Student: The target is a DUF4440 domain-containing protein from Phycisphaerae: MSSIGNGTEGLGEAVDAFYSALLAMFGGDAAPMKAAWWHDDDVSYMGPGGDHRVGWDEIASEWDRQASLDLGGQVTPERRHLLTGEDLAVFTCVETGANLVDGRTAPVSIRASTVLRKRDGVWKVVAHQSDRLDHVAITS

The starting design is a 71-residue minibinder: QSLEELAESFYDFMRSYRRQYDSFVRNGASEEEIEALKEFFRAQRRRYAERFEAEGDDEDEFAEILNEFFH

The predicted pose of the binder on its target:
Amino acid sequence: MSSIGNGTEGLGEAVDAFYSALLAMFGGDAAPMKAAWWHDDDVSYMGPGGDHRVGWDEIASEWDRQASLDLGGQVTPERRHLLTGEDLAVFTCVETGANLVDGRTAPVSIRASTVLRKRDGVWKVVAHQSDRLDHVAITS
Amino acid sequence: QSLEELAESFYDFMRSYRRQYDSFVRNGASEEEIEALKEFFRAQRRRYAERFEAEGDDEDEFAEILNEFFH
């Protein structure tokens, strides 16, 4: 019962897996996030704090570090858009929700782009870039 | 002393934690060593939260800085 048309079978599930993995990471478990990515030397991550990491070793370490913060919270992808090709796809969204910070809610609003690659019929993440929507500058 | 100075200090602390964590993992630190680093981080984070409170952090700059180091 597989889709034969444009080769995007499983792509939506891979996007959902990434955001489920992000929720698990907020709860301290980076393993699902590591499984959501291809582990290549040319994958990239640019987080909302402005870091730029290239290569799986650096990115895996970053996911473990973020899980170590033990903040909690949740983020939901909204305004979803998917640009598809045969073996590459780009998912864009606005991530909304909140982190917990020592029992307090800290609102989150982030623009994000996620690039996925299909390999042997399986879609996984190869790049993720995010940046905060809150443009009220902290100038002091 | 001032809220601005405290914020800069906390930002530098968060950057230092990120670098230390990366270094520990890259150099094969044991689970016990990594857990000790995490415990140190959490203790210092609590101290920063108390200092921000004492300085009258009405706009919750503490949380805004922390969010820069977390998705």

How does it sit?

Tutor: All structures and binding effects here are computed, and none has been tested experimentally. On binder helix 1, Arg18 and Asp22 form salt bridges with target Asp51 and Arg53, while Tyr21 lies against target Asp64 and Arg65. On helix 2, Arg45 and Glu53 pair with target Asp102 and Arg104. Helix 3 runs past target Val101 and Ala106, and the binder's tail, Phe70 and His71, reaches target Phe26.

Student: Would F62W help or hurt the interaction with the target?

Tutor: Help, by prediction. On binder helix 3, Phe62 touches only target Val101, whereas the broader tryptophan also covers Arg104 and Ala106, plausibly burying more surface. Binder Glu64 gains a salt bridge to target Arg132 as well. This mutant becomes the running best.

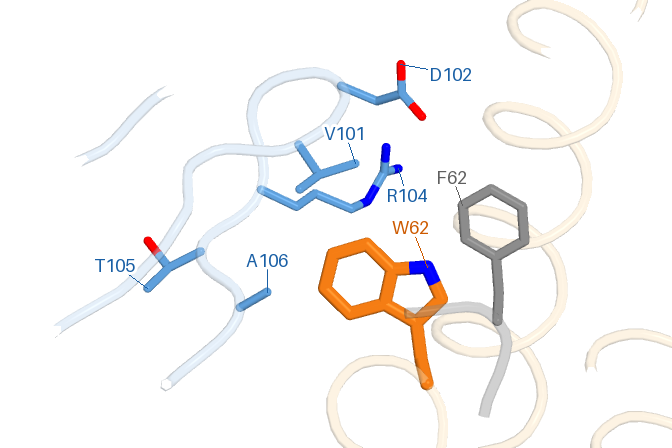
F62W near target Val101, Arg104 and Ala106, with the old side chain gray, the new one orange and target residues blue. These views use one predicted model apiece and draw its polar contacts as dashes; the text counts only contacts that most of the models share.

Student: Is Y21V/E50S a gain, a loss or neutral for binding?

Tutor: A large predicted loss. Binder Tyr21 rests against target Arg65, while binder Glu50 only grazes target Arg104. The mutant has no reliable placement to inspect. Losing the aromatic ring is a plausible cause, but this pair cannot separate the swaps.

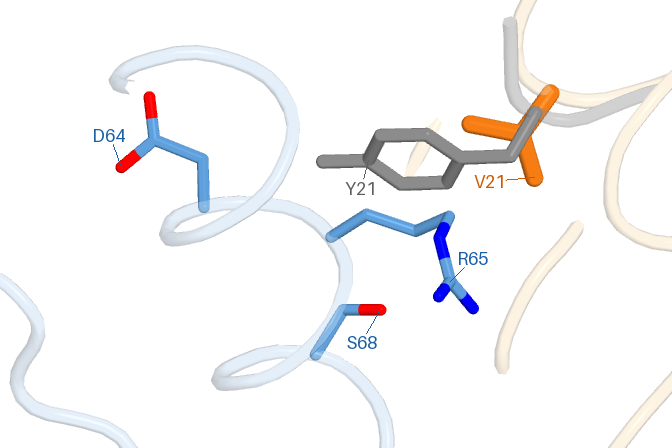
Y21V overlaid on the earlier pose, beside target Asp64, Arg65 and Ser68.

Student: Is Y21L alone likely to strengthen binding?

Tutor: No, it is predicted to weaken it greatly, and no dependable pose emerges. Leucine is hydrophobic but branched, which suggests that target Arg65 needs a flat ring to lie against.

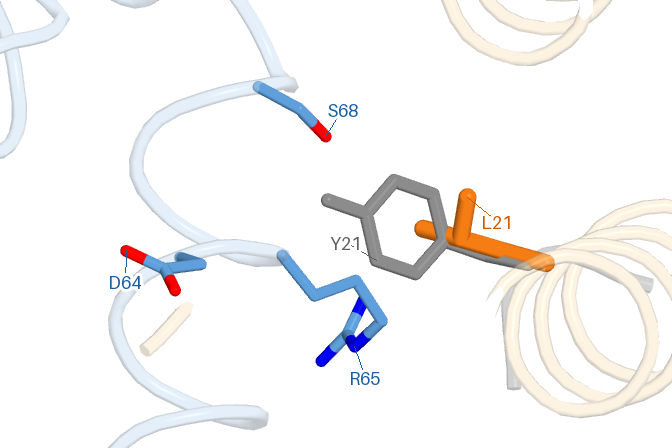
Y21L overlaid on the earlier pose, beside target Asp64, Arg65 and Ser68.

Student: What happens to binding in the F70Y mutant?

Tutor: It is expected to stay put. Binder Phe70 touches target Gln66, Leu69, Leu71 and Asn99, and tyrosine keeps only Leu71. The contacts don't explain why that costs so little. The running best keeps phenylalanine.

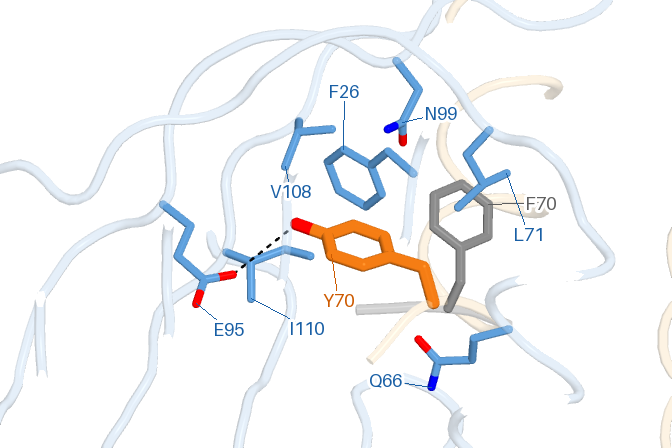
F70Y among target Phe26, Gln66, Leu71 and Asn99.

Student: Does Y21E/E68N strengthen or weaken the complex?

Tutor: Weakens it sharply in the prediction, leaving the pose uncertain. One swap removes the ring against target Arg65. The other removes the charge that pairs binder Glu68 with target Arg132. Either could contribute, though Y21L already shows that position 21 is sensitive.

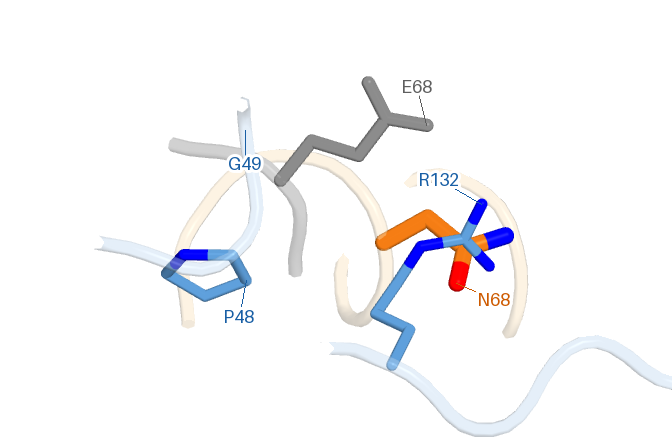
E68N overlaid on the earlier pose, near target Pro48, Gly49 and Arg132.

Student: Would Y21W help or hurt?

Tutor: It is predicted to help. Tryptophan keeps the contact with target Arg65, spreads onto Asp64 and Ser68, and hydrogen bonds to Ser61. A wide aromatic face with an NH donor seems to suit this target helix, even though binder Arg18 loses its bridge to target Asp51. Y21W joins F62W in the running best.

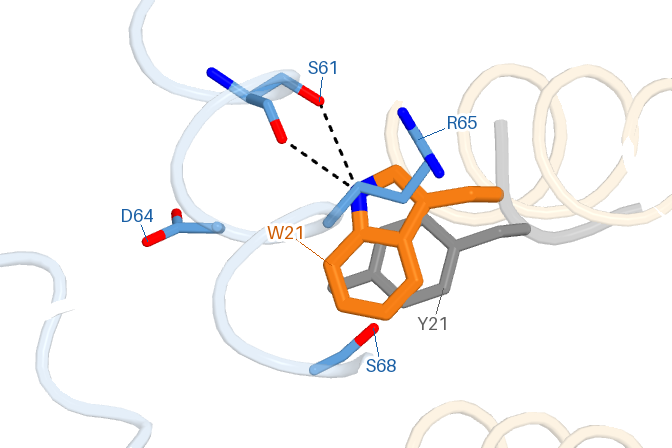
Y21W against target Ser61, Asp64, Arg65 and Ser68.

Student: How would you label R45G: gain, loss or neutral?

Tutor: A predicted loss. Binder Arg45 hydrogen bonds to the backbone of target Leu69, leans on Val101 and pairs with Asp102. Glycine merely brushes target Leu71, and the binder shifts. Removing those links probably matters, and glycine may also loosen helix 2.

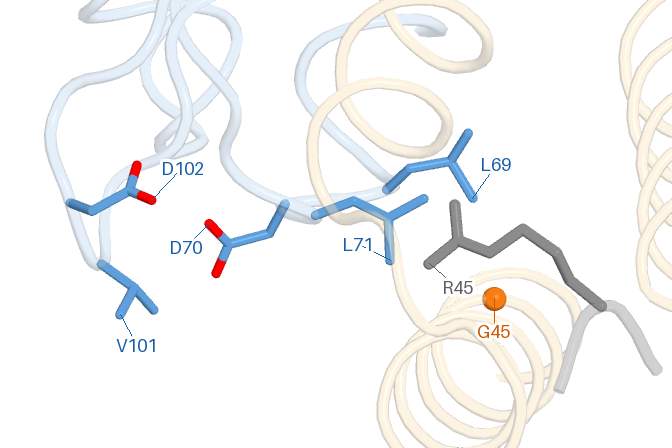
R45G near target Leu69, Leu71, Val101 and Asp102.

Student: Is A63Q likely to strengthen binding?

Tutor: No, modelled binding weakens. Both side chains meet target Ala106 from helix 3, so the longer, polar glutamine finds no new partner, and binder Glu53 loses its bridge to target Arg104. A small residue may let the helix sit better.

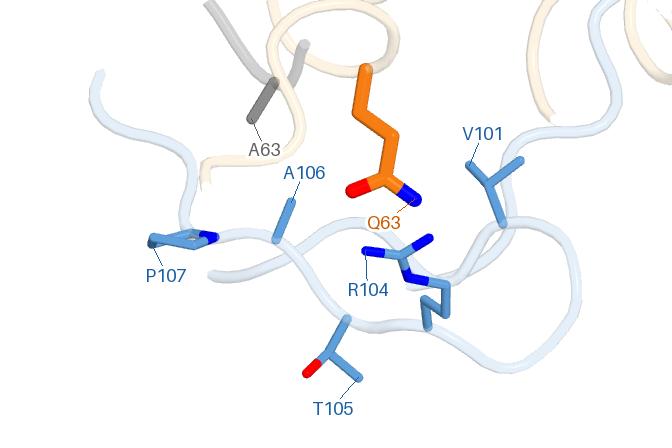
A63Q beside target Arg104, Ala106 and Pro107.

Student: What happens to binding with E59A/E68Y?

Tutor: Predicted binding stays about level. Binder position 59, in a loop, has no lasting target contact either way. Binder Tyr68 gives up the salt bridge to target Arg132, but retains the backbone hydrogen bond with target Gly49 and settles against that residue. The charge therefore looks dispensable here. Neither swap is kept.

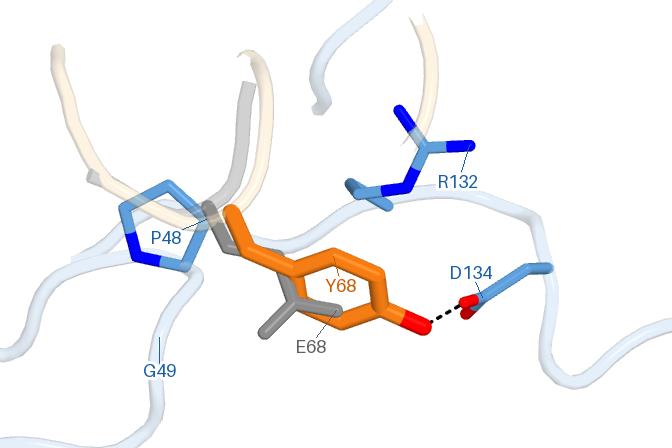
E68Y near target Gly49 and Arg132.

Student: Does I65F strengthen or weaken the complex?

Tutor: Weakens it, as modelled. Neither residue at this helix 3 position steadily touches the target, so the effect seems indirect. Nearby, binder Phe69 loses its backbone hydrogen bond to target Arg65, and binder Phe70 leaves target Gln66. The bulkier ring may disturb how the end of the helix sits.

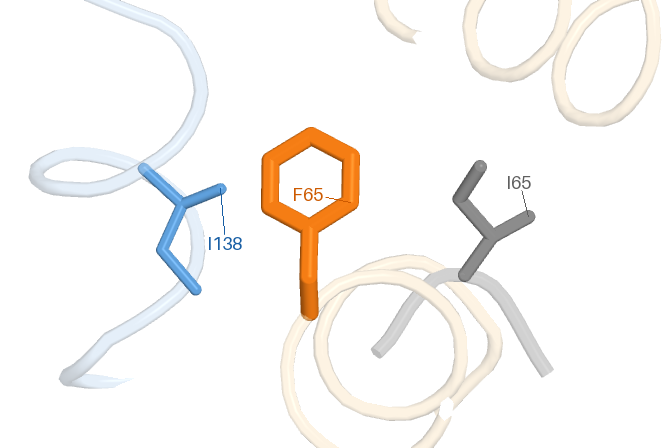
I65F near target Ile138, with the old binder overlaid on the new pose.

Student: Would the reversal W62F help or hurt?

Tutor: Neither, really, in the prediction. Phenylalanine again reaches only target Val101. Binder Arg45 and Glu53 lose their salt bridges, but binder Asp60 pairs with target Arg104 and binder Asn67 bonds to target Asn99, perhaps compensating. Tryptophan's earlier advantage seems to depend on context. It stays in the running best.

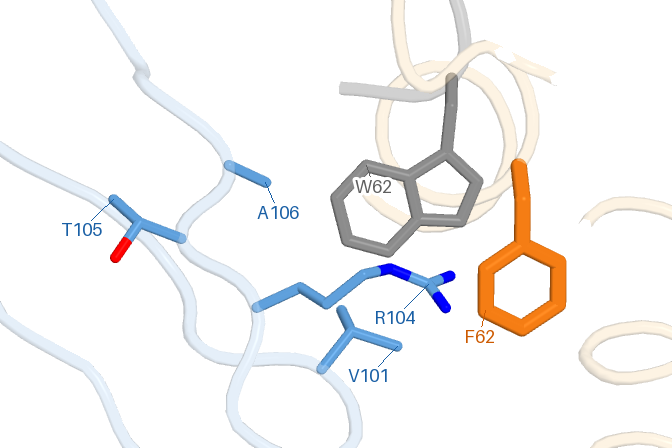
W62F beside target Val101, Arg104 and Ala106.

Student: Gain, loss or neutral for Y11L/R42A?

Tutor: A large computed loss. Binder Tyr11 skims target Gly49, and binder Arg42 hydrogen bonds to the backbone of target Ser68. Neither replacement holds a contact. The pose moves, and distant links break, including binder Glu68's backbone bond to target Gly49. The blame can't be assigned to either swap alone.

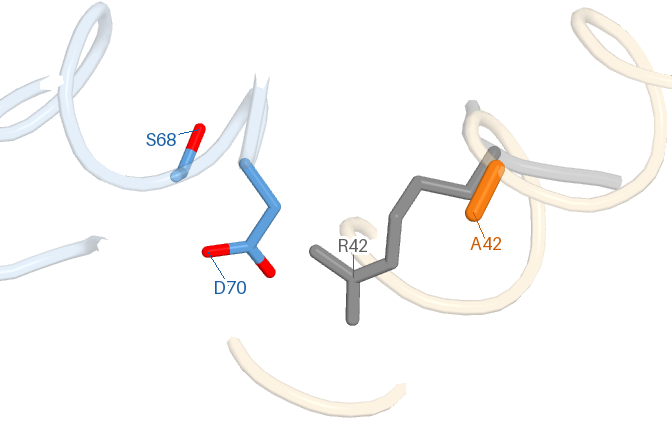
R42A near target Ser68 and Asp70.

Student: Is D22T likely to strengthen binding?

Tutor: No, it is expected to weaken it. Binder Asp22 pairs with target Arg53 while sitting near the like-charged target Glu62. Neutral threonine removes that repulsion but hardly reaches Arg53, so the salt bridge appears to be worth more than the relief.

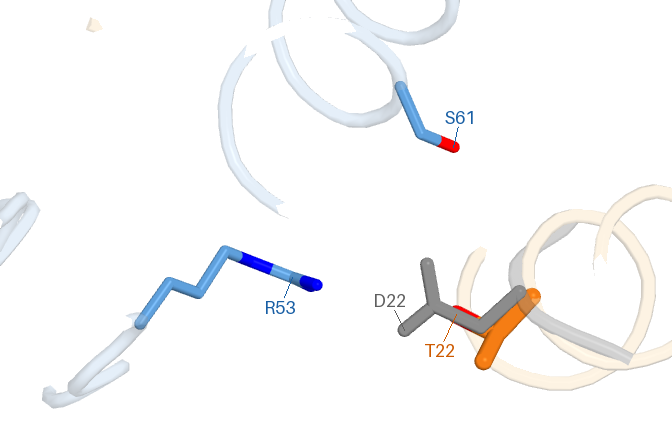
D22T near target Arg53 and Ser61.

Student: What happens to binding in the A49G/E53P mutant?

Tutor: Predicted binding drops steeply, with no trustworthy pose. Binder Ala49 lightly touches target Asp102 and Arg104, and binder Glu53 forms a salt bridge with that arginine. The charge is gone, and glycine and proline both tend to destabilize helices, so helix 2 itself may suffer.

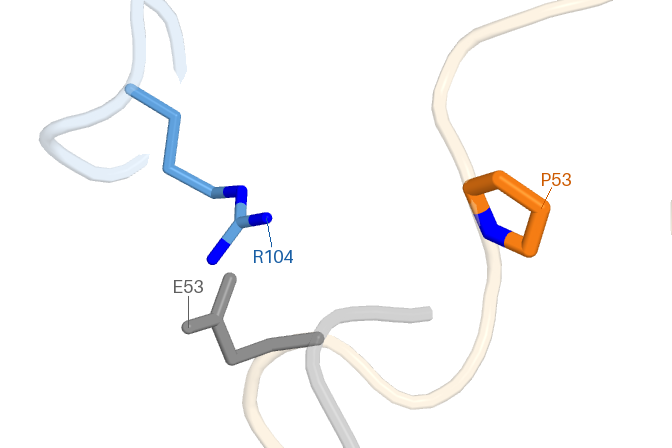
E53P overlaid on the earlier pose, beside target Arg104.

Student: Does E53R/H71P strengthen or weaken the complex?

Tutor: Weakens it severely, by prediction, and the binder cannot be placed with confidence. The new arginine would face target Arg104 with a like charge. Proline would remove binder His71's hydrogen bond to target Glu95 and constrain a backbone that bonds to target Gln66 and His128. Both are plausible causes.

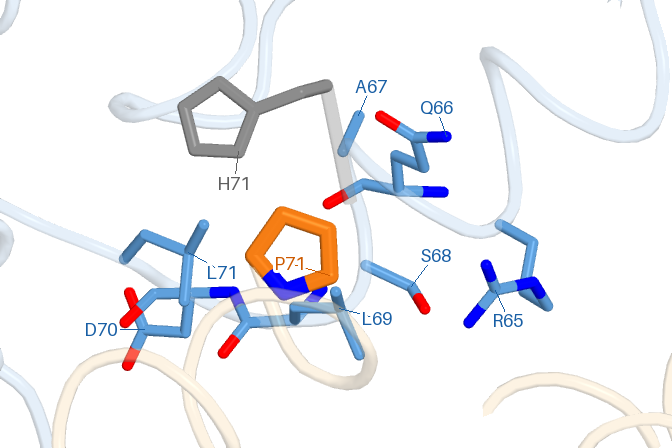
H71P overlaid on the earlier pose, near target Arg65 through Leu71.

Student: Would H71L help or hurt?

Tutor: Help, according to the prediction. The binder's last residue gives up the hydrogen bond to target Glu95 and nestles among target Phe18, Leu22, Met25, Met33, Trp63 and His128, keeping its backbone bond to Gln66. That largely nonpolar pocket probably suits leucine better than polar histidine. H71L enters the running best.

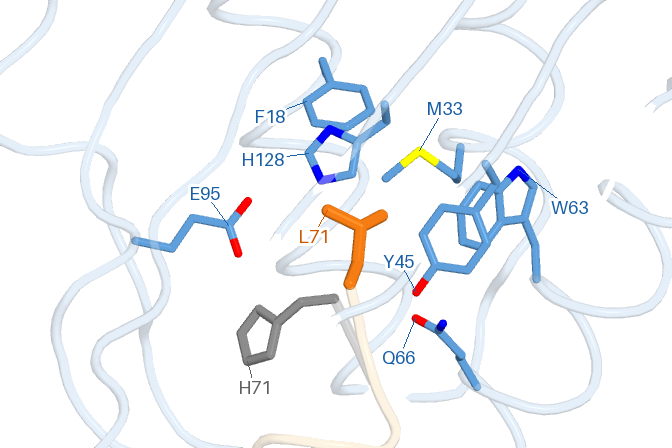
H71L among target Phe18, Met33, Trp63, Glu95 and His128.

Student: How would you label E53D: gain, loss or neutral?

Tutor: A large predicted loss, without a settled pose. Aspartate keeps the charge but is a carbon shorter, so it may not reach target Arg104, and it is less favorable in a helix. Since W62F loses that bridge at little cost, reach alone is an incomplete explanation.

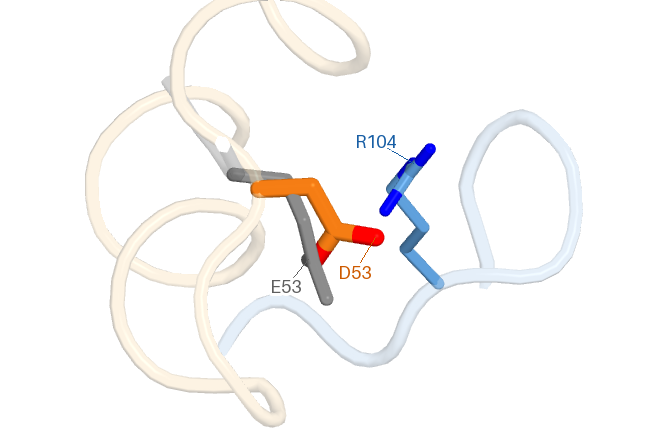
E53D overlaid on the earlier pose, beside target Arg104.

Student: Is R18Q/F70I likely to strengthen binding?

Tutor: Yes, that is the prediction. Binder Gln18 keeps arginine's contact with target Arg65 and adds a hydrogen bond to Asp51, possibly also easing repulsion between positive charges. Binder Ile70 lets go of target Gln66 and Leu71, stays against Phe26, Val108 and Ile110, and gains a backbone hydrogen bond to Tyr45. Neither swap can be credited separately, and both are kept.

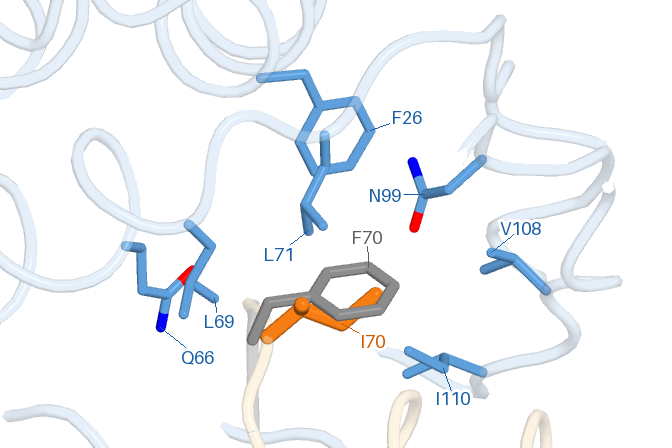
F70I among target Phe26, Val108 and Ile110.

Student: Which design is best overall?

Tutor: The one carrying R18Q/Y21W/F62W/F70I/H71L: QSLEELAESFYDFMRSYQRQWDSFVRNGASEEEIEALKEFFRAQRRRYAERFEAEGDDEDEWAEILNEFIL

It is predicted to bind far better than the start, and its interface is modelled with confidence.

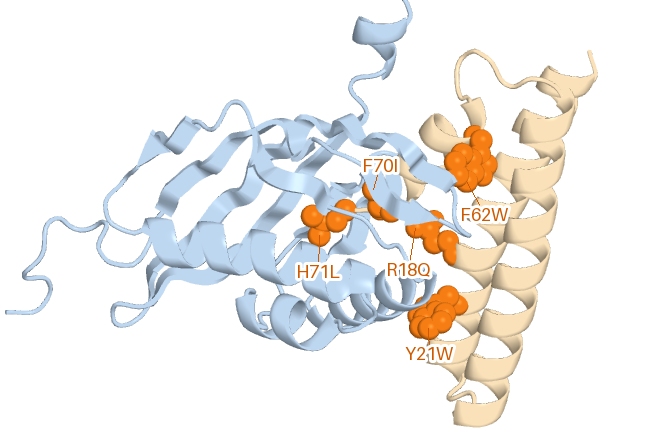
The final complex, with the target pale blue, the binder pale orange and side chains that differ from the start as orange spheres.

Student: What does this target want from a binder?

Tutor: The predictions favor a large aromatic at binder position 21, ideally tryptophan, across target Arg65, and leucine at 71 in the pocket around target Phe18 and Trp63. Isoleucine at binder position 70 does well together with glutamine at 18. Position 62 suits an aromatic against target Val101, with tryptophan's edge depending on context.

Around these, they favor binder Asp22, Arg45 and Glu53 opposite target Arg53, Asp102 and Arg104, while the charge at binder position 68 looks negotiable. On the binder, they argue against dropping the ring at 21, shortening Glu53, or adding bulk with glutamine at 63 or phenylalanine at 65. Prolines at 53 or 71 and the removal of Tyr11 and Arg42 also look risky, though that evidence comes only from paired swaps.